# Nanobody mutations against a bacterial PTS EIIA type-4 domain-containing protein

Target, a bacterial PTS EIIA type-4 domain-containing protein: MVGVIVVTHCRLGEELIAAAKLVVGEELKQFQSVSIDPREGSEEIRNKIIAAIRRVEGRGGILILTDMYGGTPSNISLSFLEEKRIEVITGVNLPMLLKLATYQDNMDLESLAAFITDYGQRNINLASEVLKKRVEKK

Starting nanobody, numbered sequentially along the chain: QVQLVESGGGLVQAGGSLRLSCAASGSTSRILVMGWYRQAPGKQRDFLAVITYSGITIYADSVKGRFTISRDNAKNTAYLQMNSLKVEDTAVYYCAAVPDGPRHPQYWGQGTQVTVSS

Folding the sequences together gives this model.
């Protein structure tokens, strides 16, 4: 099973995981969050990520999701890419977490990372365009 | 269920090229991800490349720039173009695929031998 760590500014990751639990209707296996305060030093943040990596069993590898590319969570998480079987996806959204709950044990790390990236991107929609299609279906 | 058949393996000189194909059959749903792996004798199976239905790709560092994965969704077929082959690329090459649906495991082909001679 691939372990999942959500690393974000503030408690964004905690709240995303909480929302995913509500939608799935059960606990999420091998999910951890790391909340980062910009006032924390890089060593403090690194230690929090290391602790989360230890708490996640992650026999199939570790997938790290961050809130934005180039932010502090993303930059620190990227420093772990070479240490072990770790992949990093930026721009986390709720659809990604819902799909991870389903496919976390069905794919190896690289396949899961590619699929979740694709799925997350494809689940960003402009609502006015969706509504226009519904009205045009008469 | 899903059956994967690799082809295109064989003997090639170092510096040469090969193109592998993997045809998937038996799936009633689209195939979300297709990938290539290899295993040299006495070693673990190594990840090489994966491609999603929409074309997102990931490559292992060891083959980046030399290998290219692609797929034809109409044929449910993935390809691995291998250029600048080295003796250390000698292995059995395996295709993998994951169909859409939570009950589908990752499926594996039987493999095709690639031998790179110096």
């Amino acid at each position: 099973m691939v372990g999942v760590i959500v690393v974000t500014h503030c408690r964004l990751g905690e709240e995303l995981i909480a929302a995913a639990k509500l939608v799935v209707g059960e606990e999420l296996k091998q999910f951890q969050s790391v909340s980062i305060d910009p006032r924390e030093g890089s060593e403090e943040i690194r230690n929090k990520i290391i602790a989360a990596i230890r708490r996640v069993e992650g026999r199939g590898g570790i997938l790290i999701l961050t809130d934005m590319y180039g932010g502090t969570p993303s930059n620190i998480s990227l420093s772990f890419l070479e240490e072990k079987r770790i992949e990093v996806i930026t721009g986390v959204n709720l659809p990604m977490l819902l799909k991870l709950a389903t496919y976390q044990d069905n794919m190896d790390l690289e396949s899961l990372a590619a699929f979740i990236t694709d799925y997350g991107q494809r689940n960003i929609n402009l609502a006015s365009e969706v509504l226009k299609k519904r009205v045009e279906k008469k | 269920q899903v059956q994967l058949v690799e082809s295109g393996g064989g003997l090639v000189q170092a510096g040469g090229s090969l193109r592998l194909s993997c045809a998937a059959s038996g799936s009633t749903s689209r195939i979300l991800v297709m990938g290539w792996y290899r295993q040299a004798p006495g070693k673990q199976r190594d990840f090489l490349a994966v491609i999603t239905y929409s074309g997102i790709t990931i490559y292992a560092d060891s083959v980046k720039g030399r290998f290219t994965i692609s797929r034809d969704n109409a044929k449910n077929t993935a390809y691995l173009q291998m250029n600048s082959l080295k003796v250390e690329d000698t292995a059995v090459y395996y295709c993998a695929a994951v169909p859409d649906g939570p009950r589908h495991p990752q499926y594996w082909g039987q493999g095709t031998q690639v031998t790179v001679s110096s």

All structures and binding outcomes here are computational estimates, and none has been measured.

## V33T + V98I

The nanobody's Val33, in CDR1, rested against target Met107 and Ser111, while its Val98, in CDR3, also touched Met107. With both mutated, predicted binding was much weaker than for the starting sequence. The design had no reliable docking position, so its contacts could not be read. Adding polarity and bulk around the same methionine may have disturbed the fit, but this design alone could not separate the two effects.

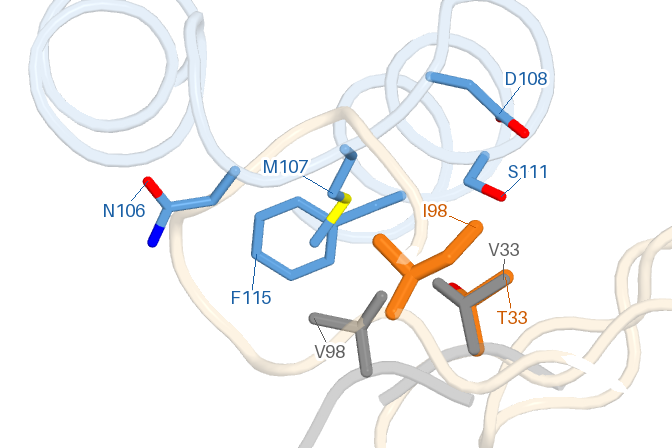
V33T and V98I laid onto the earlier pose near target Met107 and Ser111, with old side chains gray, new ones orange and target residues blue. Here and below, any dashes link polar atoms that lie close in one sampled model; the text goes by what most predictions agree on, which may be fewer bonds.

## V33A + Y53F + S54G

Besides shrinking Val33, this design altered CDR2, where Tyr53 grazed target Asp118 and Ser54 hydrogen-bonded to it. Predicted affinity fell sharply, and no convincing complex emerged. Less nonpolar surface beside target Met107 and the loss of the serine hydroxyl were both possible causes.

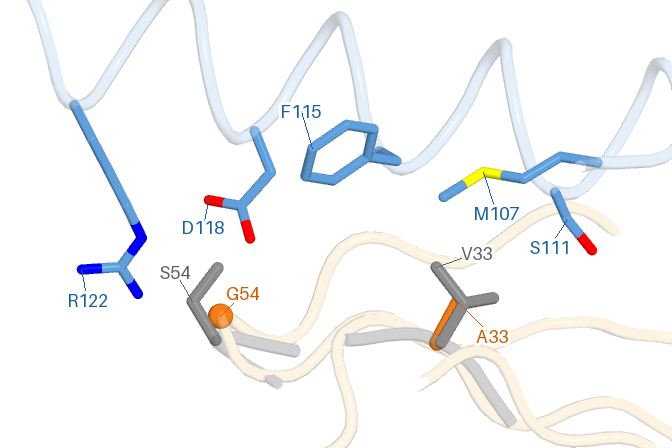
V33A and S54G with target Met107, Ser111 and Asp118.

## Q106N

Gln106 in the nanobody's CDR3 hydrogen-bonded to both the backbone and the side chain of target Asp108. Shortening it to asparagine made a far poorer predicted binder, whose placement was uncertain. Asparagine keeps the amide but is one methylene shorter, so reach may have mattered here.

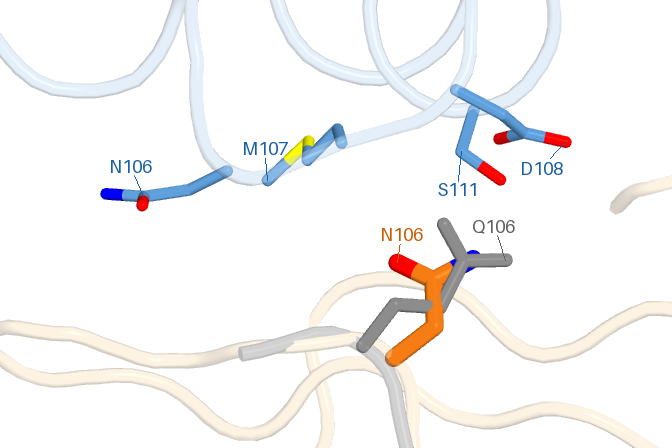
Q106N with target Asn106, Met107, Asp108 and Ser111.

## V33T

Here the only mutation was at Val33, next to target Met107 and Ser111. Predicted binding was stronger, and this design became the parent sequence.

Thr33 kept the Met107 contact, though not the one with Ser111. Threonine has nearly valine's shape and may suit a partly polar surface, but no new hydrogen bond appeared to explain the gain. The result also pointed to V98I as the trouble in the first design, perhaps because isoleucine crowded target Met107.

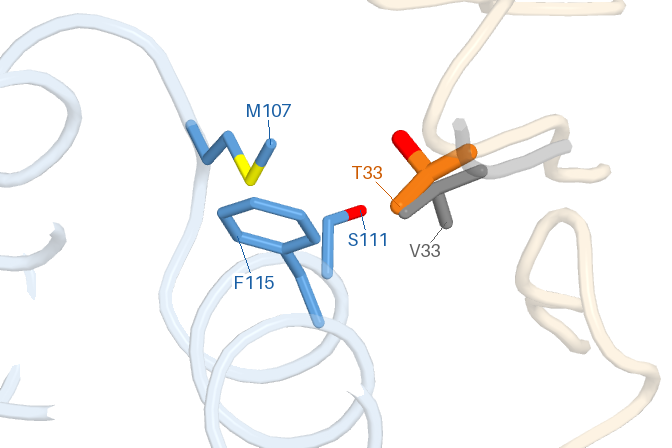
V33T with target Met107, Ser111 and Phe115.

## I58L + Q106K

Ile58 in CDR2 lay against target Ala113 and Ala114. In the new parent sequence, Gln106 only brushed target Asp108 and its neighbors. The pair was predicted to impair binding severely, leaving no dependable pose. Lysine might have been expected to pair with the aspartate, but any such benefit was not enough. Leucine's different branching may also have fitted the alanines poorly.

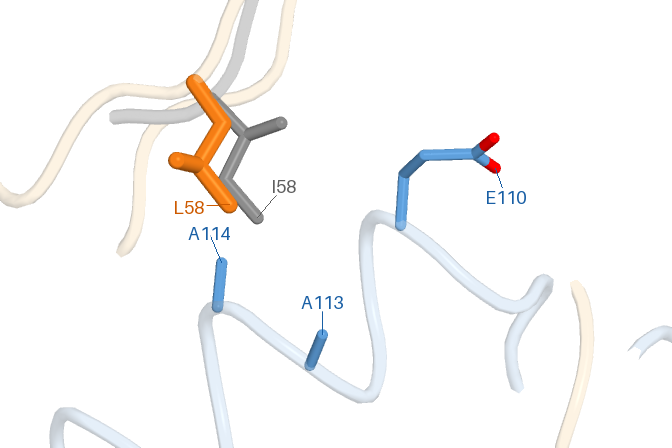
I58L laid onto the earlier pose beside target Glu110, Ala113 and Ala114.

## T33Y + I56Y + I58M

These mutations replaced Thr33 beside target Met107, Ile56 on target Thr117 and Asp118, and Ile58 over the target's alanine pair. The result was a much poorer predicted binder that could not be placed with confidence. Two aromatic rings and a flexible methionine had replaced compact, beta-branched residues, so crowding was a plausible cause.

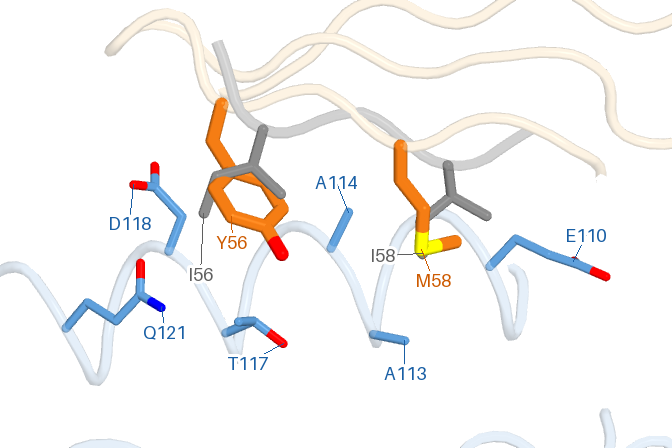
I56Y and I58M with target Ala113, Ala114, Thr117 and Asp118.

## L32V + T33V + P102R

Leu32 in CDR1 nestled among target Tyr103, Met107 and Phe115, and Thr33 shared the methionine. Pro102 in CDR3 made only glancing contact with target Asn106. Predicted affinity dropped steeply, with no trustworthy binding mode. Besides undoing V33T, the design shortened a side chain in a hydrophobic patch and removed a proline that may have shaped CDR3.

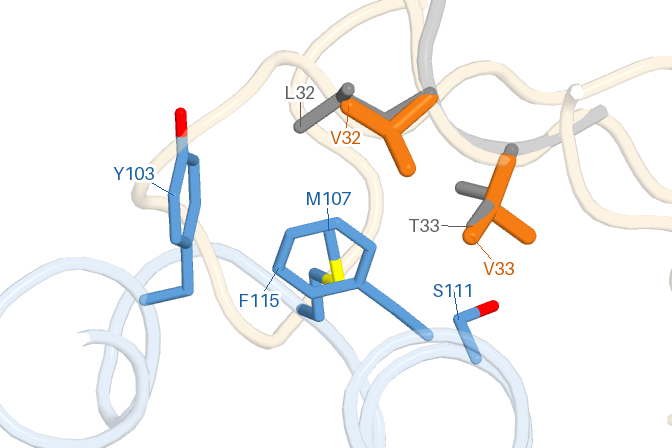
L32V and T33V laid onto the earlier pose near target Tyr103, Met107 and Phe115.

## L32I + I56N + P102R

Leu32, on that same hydrophobic patch, and the lightly engaged Pro102 were mutated together with Ile56, which covered target Thr117 and Asp118. Predicted binding was far weaker, and the orientation was unresolved. Asparagine would offer less nonpolar cover than isoleucine. P102R had now appeared in two poor designs, though never alone.

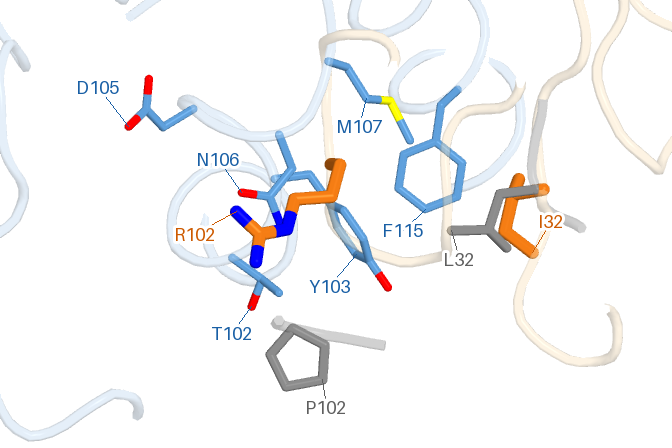
L32I and P102R laid onto the earlier pose near target Tyr103, Asn106, Met107 and Phe115.

## L32F + I58T + P99L

This design put a ring in place of Leu32, beside target Tyr103 and Phe115, and a polar residue in place of Ile58, on target Ala113 and Ala114. It also replaced CDR3's Pro99, which skimmed target Tyr103. Together the mutations were predicted to impair binding greatly, and no credible complex formed. Crowding, lost hydrophobic contact or a looser loop could each have contributed.

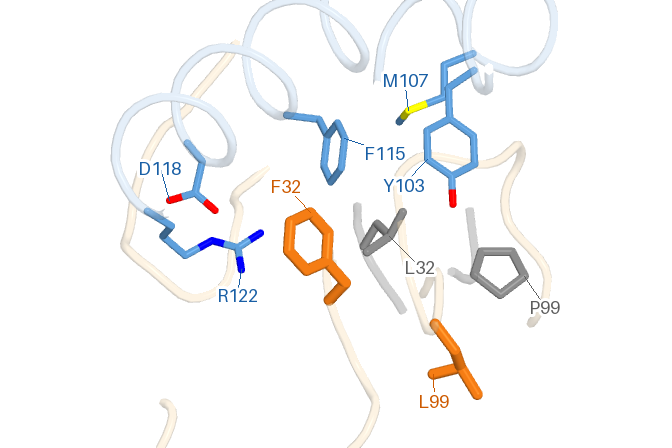
L32F and P99L with target Tyr103, Met107 and Phe115.

## L32I + G101S

Leu32 contacted target Tyr103, Met107 and Phe115, while the backbone of Gly101 in CDR3 hydrogen-bonded to that tyrosine. Predicted affinity fell, and the parent sequence was retained.

Ile32 kept only Phe115, and Ser101 made no consistent contact. Nanobody Thr33 gained target Phe115 and Ile58 gained target Glu110, but nanobody Arg30 came close to the like-charged target Arg122. Losing hold of target Tyr103 from both loops was a likely reason for the decline.

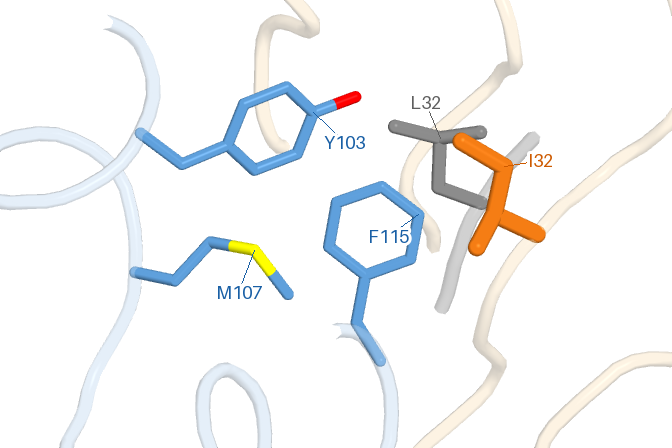
L32I with target Tyr103, Met107 and Phe115.

## L32F + Y53N + I58L

Leu32 on the target's aromatic patch and Ile58 on its alanines were mutated along with Tyr53, which hardly reached target Asp118. This was a far poorer predicted binder, with no settled pose. L32F and I58L had each appeared in another poor design, which cast suspicion on both without isolating either.

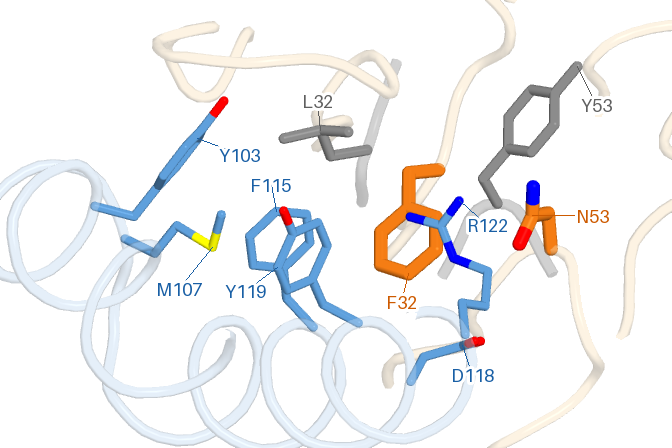
L32F and Y53N with target Tyr103, Phe115, Asp118 and Tyr119.

## T52P + P102T

Thr52 in CDR2 sat against target Ala114 and Asp118 and hydrogen-bonded to the aspartate, whereas Pro102 just brushed target Asn106. Predicted binding weakened drastically, and the nanobody's position became unreliable. Proline has neither a hydroxyl nor a backbone NH to donate, so it probably could not keep the Asp118 bond. Losing Pro102 may have added to the cost.

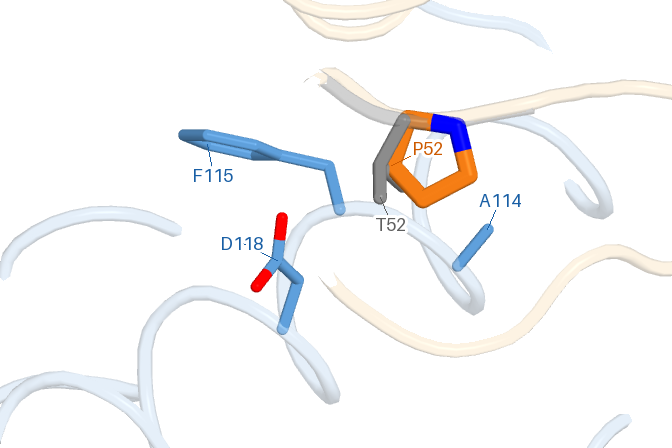
T52P laid onto the earlier pose beside target Ala114, Phe115 and Asp118.

## T52S + H104P

Thr52, the partner of target Ala114 and Asp118, was trimmed to serine. His104 in CDR3, whose backbone hydrogen-bonded to target Asn106, became proline. Predicted affinity rose, making this the new parent sequence.

Ser52 preserved threonine's contacts, including the hydrogen bond, and Pro104 gave up the Asn106 bond to lean on target Tyr103. The nanobody's Tyr53 backbone now bonded to target Asp118, and its Thr33 reached target Phe115, although its Arg30 approached target Arg122. A closer CDR2 fit or a stiffer CDR3 could explain the gain.

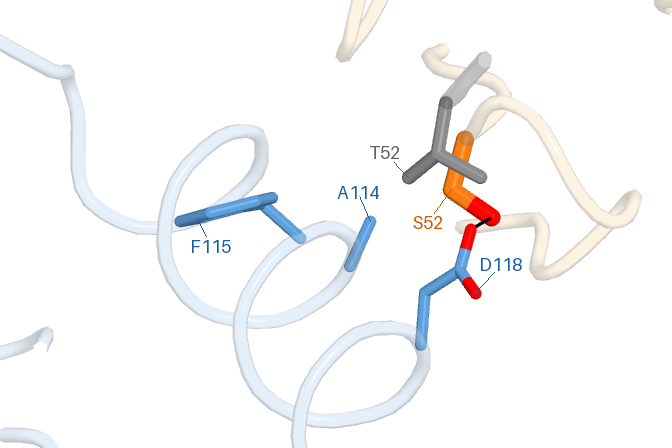
T52S with target Ala114, Phe115 and Asp118.

## Q106M

The nanobody's Gln106 was now only loosely in touch with target Asp108 and Ser111. Methionine left predicted binding essentially unchanged, so the parent sequence stayed. Met106 lay against Asp108. Its tolerance, unlike that of asparagine in the starting sequence, suggested that length mattered more than an amide.

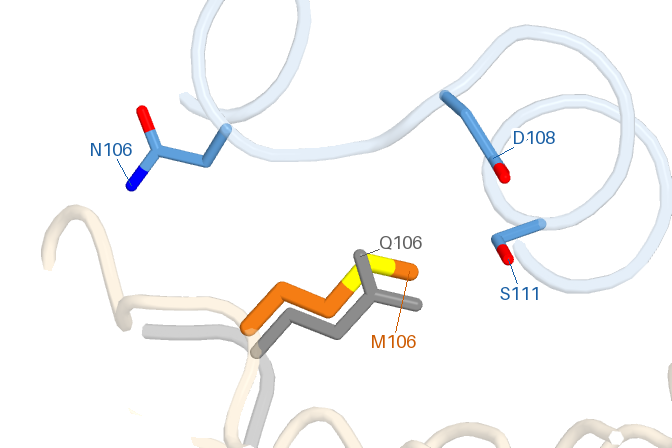
Q106M with target Asn106, Asp108 and Ser111.

## L32I + G101S + Q106M

In the parent sequence, Leu32 touched target Tyr103 and Phe115, the Gly101 backbone bonded to that tyrosine, and Gln106 grazed target Asp108 and Ser111. The combination was a better predicted binder and was carried forward.

Ile32 contacted target Tyr103, Met107 and Phe115, Ser101 kept the backbone bond, and Met106 rested on target Asp108. Nanobody Arg103 gained a backbone-to-backbone hydrogen bond with target Thr102, and Pro104 reached target Met107.

L32I + G101S had lowered predicted affinity earlier, and Q106M alone had been neutral, so the benefit depended on context. Pro104 may have held CDR3 in a shape that accommodated the serine, but Ser52 and Met106 also differed from that earlier design.

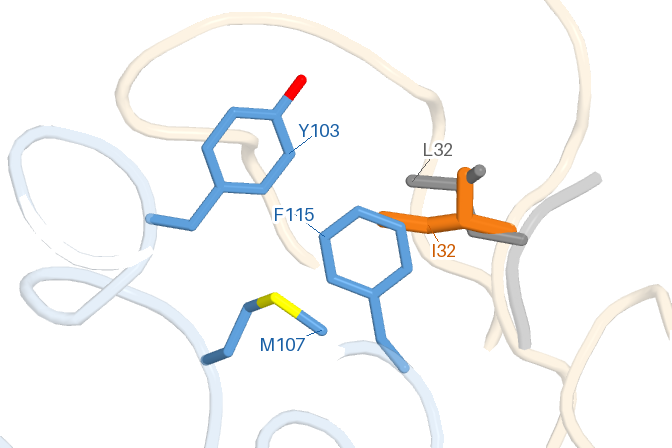
L32I with target Tyr103, Met107 and Phe115.

## I32P + I56T

Ile32 filled the patch formed by target Tyr103, Met107 and Phe115, and Ile56 spanned target Ala114, Thr117 and Asp118. Replacing both was predicted to impair binding heavily, and no well-defined complex remained. Each mutation removed nonpolar surface, and proline may also have distorted CDR1.

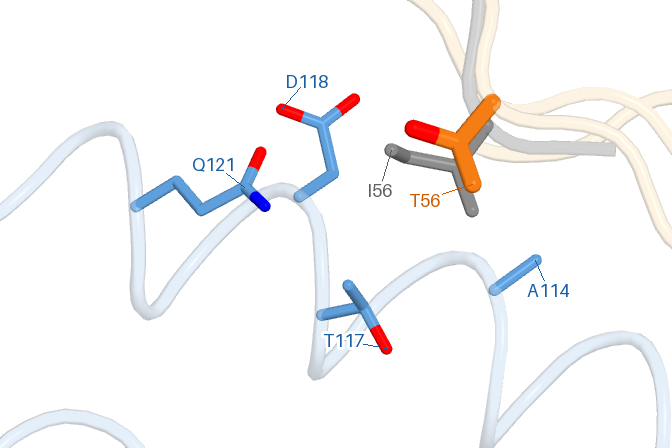
I56T laid onto the earlier pose beside target Ala114, Thr117 and Asp118.

## S54G

The nanobody's Ser54 hydrogen-bonded to target Asp118 through both its backbone and its hydroxyl. With glycine there, predicted affinity was about the same, and the mutation was not kept.

Gly54 retained the backbone bond, while the hydroxyl bond and the neighboring Tyr53 backbone bond disappeared. The remaining bonds to Asp118 apparently sufficed in this background.

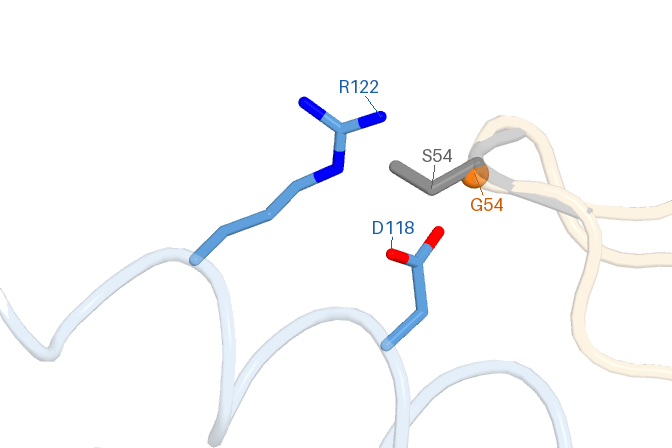
S54G with target Asp118 and Arg122.

## What the predictions favor against this target

The best design carried L32I + V33T + T52S + G101S + H104P + Q106M. It had a confidently modelled interface and far stronger predicted binding than the start.

Final sequence: QVQLVESGGGLVQAGGSLRLSCAASGSTSRIITMGWYRQAPGKQRDFLAVISYSGITIYADSVKGRFTISRDNAKNTAYLQMNSLKVEDTAVYYCAAVPDSPRPPMYWGQGTQVTVSS

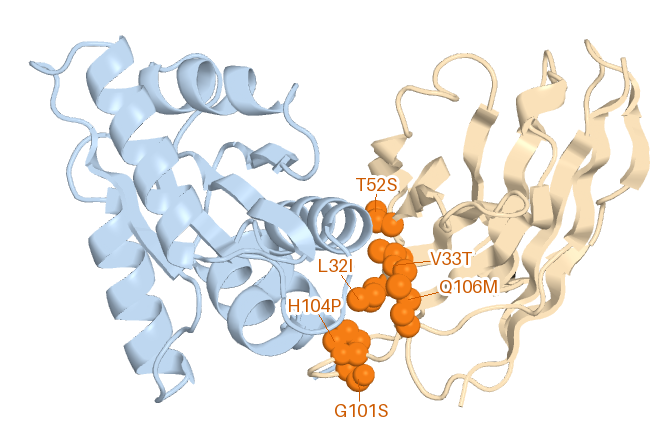
The whole final complex, with the target pale blue, the nanobody pale orange and side chains that differ from the start as orange spheres.

On the target's hydrophobic patch of Tyr103, Met107 and Phe115, the predictions favored compact nanobody side chains: leucine or isoleucine at 32 depending on context, threonine at 33 and valine at 98.

Along the target helix from Glu110 to Asp118, they favored keeping nanobody Phe47, Val50, Ile56 and Ile58 as nonpolar cover. Target Asp118 was best served by a small hydroxyl residue at 52 and CDR2 backbone hydrogen bonds, while the Ser54 hydroxyl was dispensable.

In the best model, nanobody Asp100 and Ser101 hydrogen-bonded to target Tyr103, and Pro104 lay against it. Nanobody Arg103 bonded to the target's Thr102 backbone and to Asn106, and formed a salt bridge with Asp105. Target Asp108 took a hydrogen bond from framework Tyr37 and sat beside position 106, where a long, uncharged side chain was favored.

The clearest mutations to avoid were V98I and Q106N. Predicted binding was also much weaker in every design with an aromatic residue at 32 or 33, proline at 32 or 52, or a replacement for Ile56, Ile58, Pro99 or Pro102. Those mutations always came with others, so they are warnings rather than isolated effects.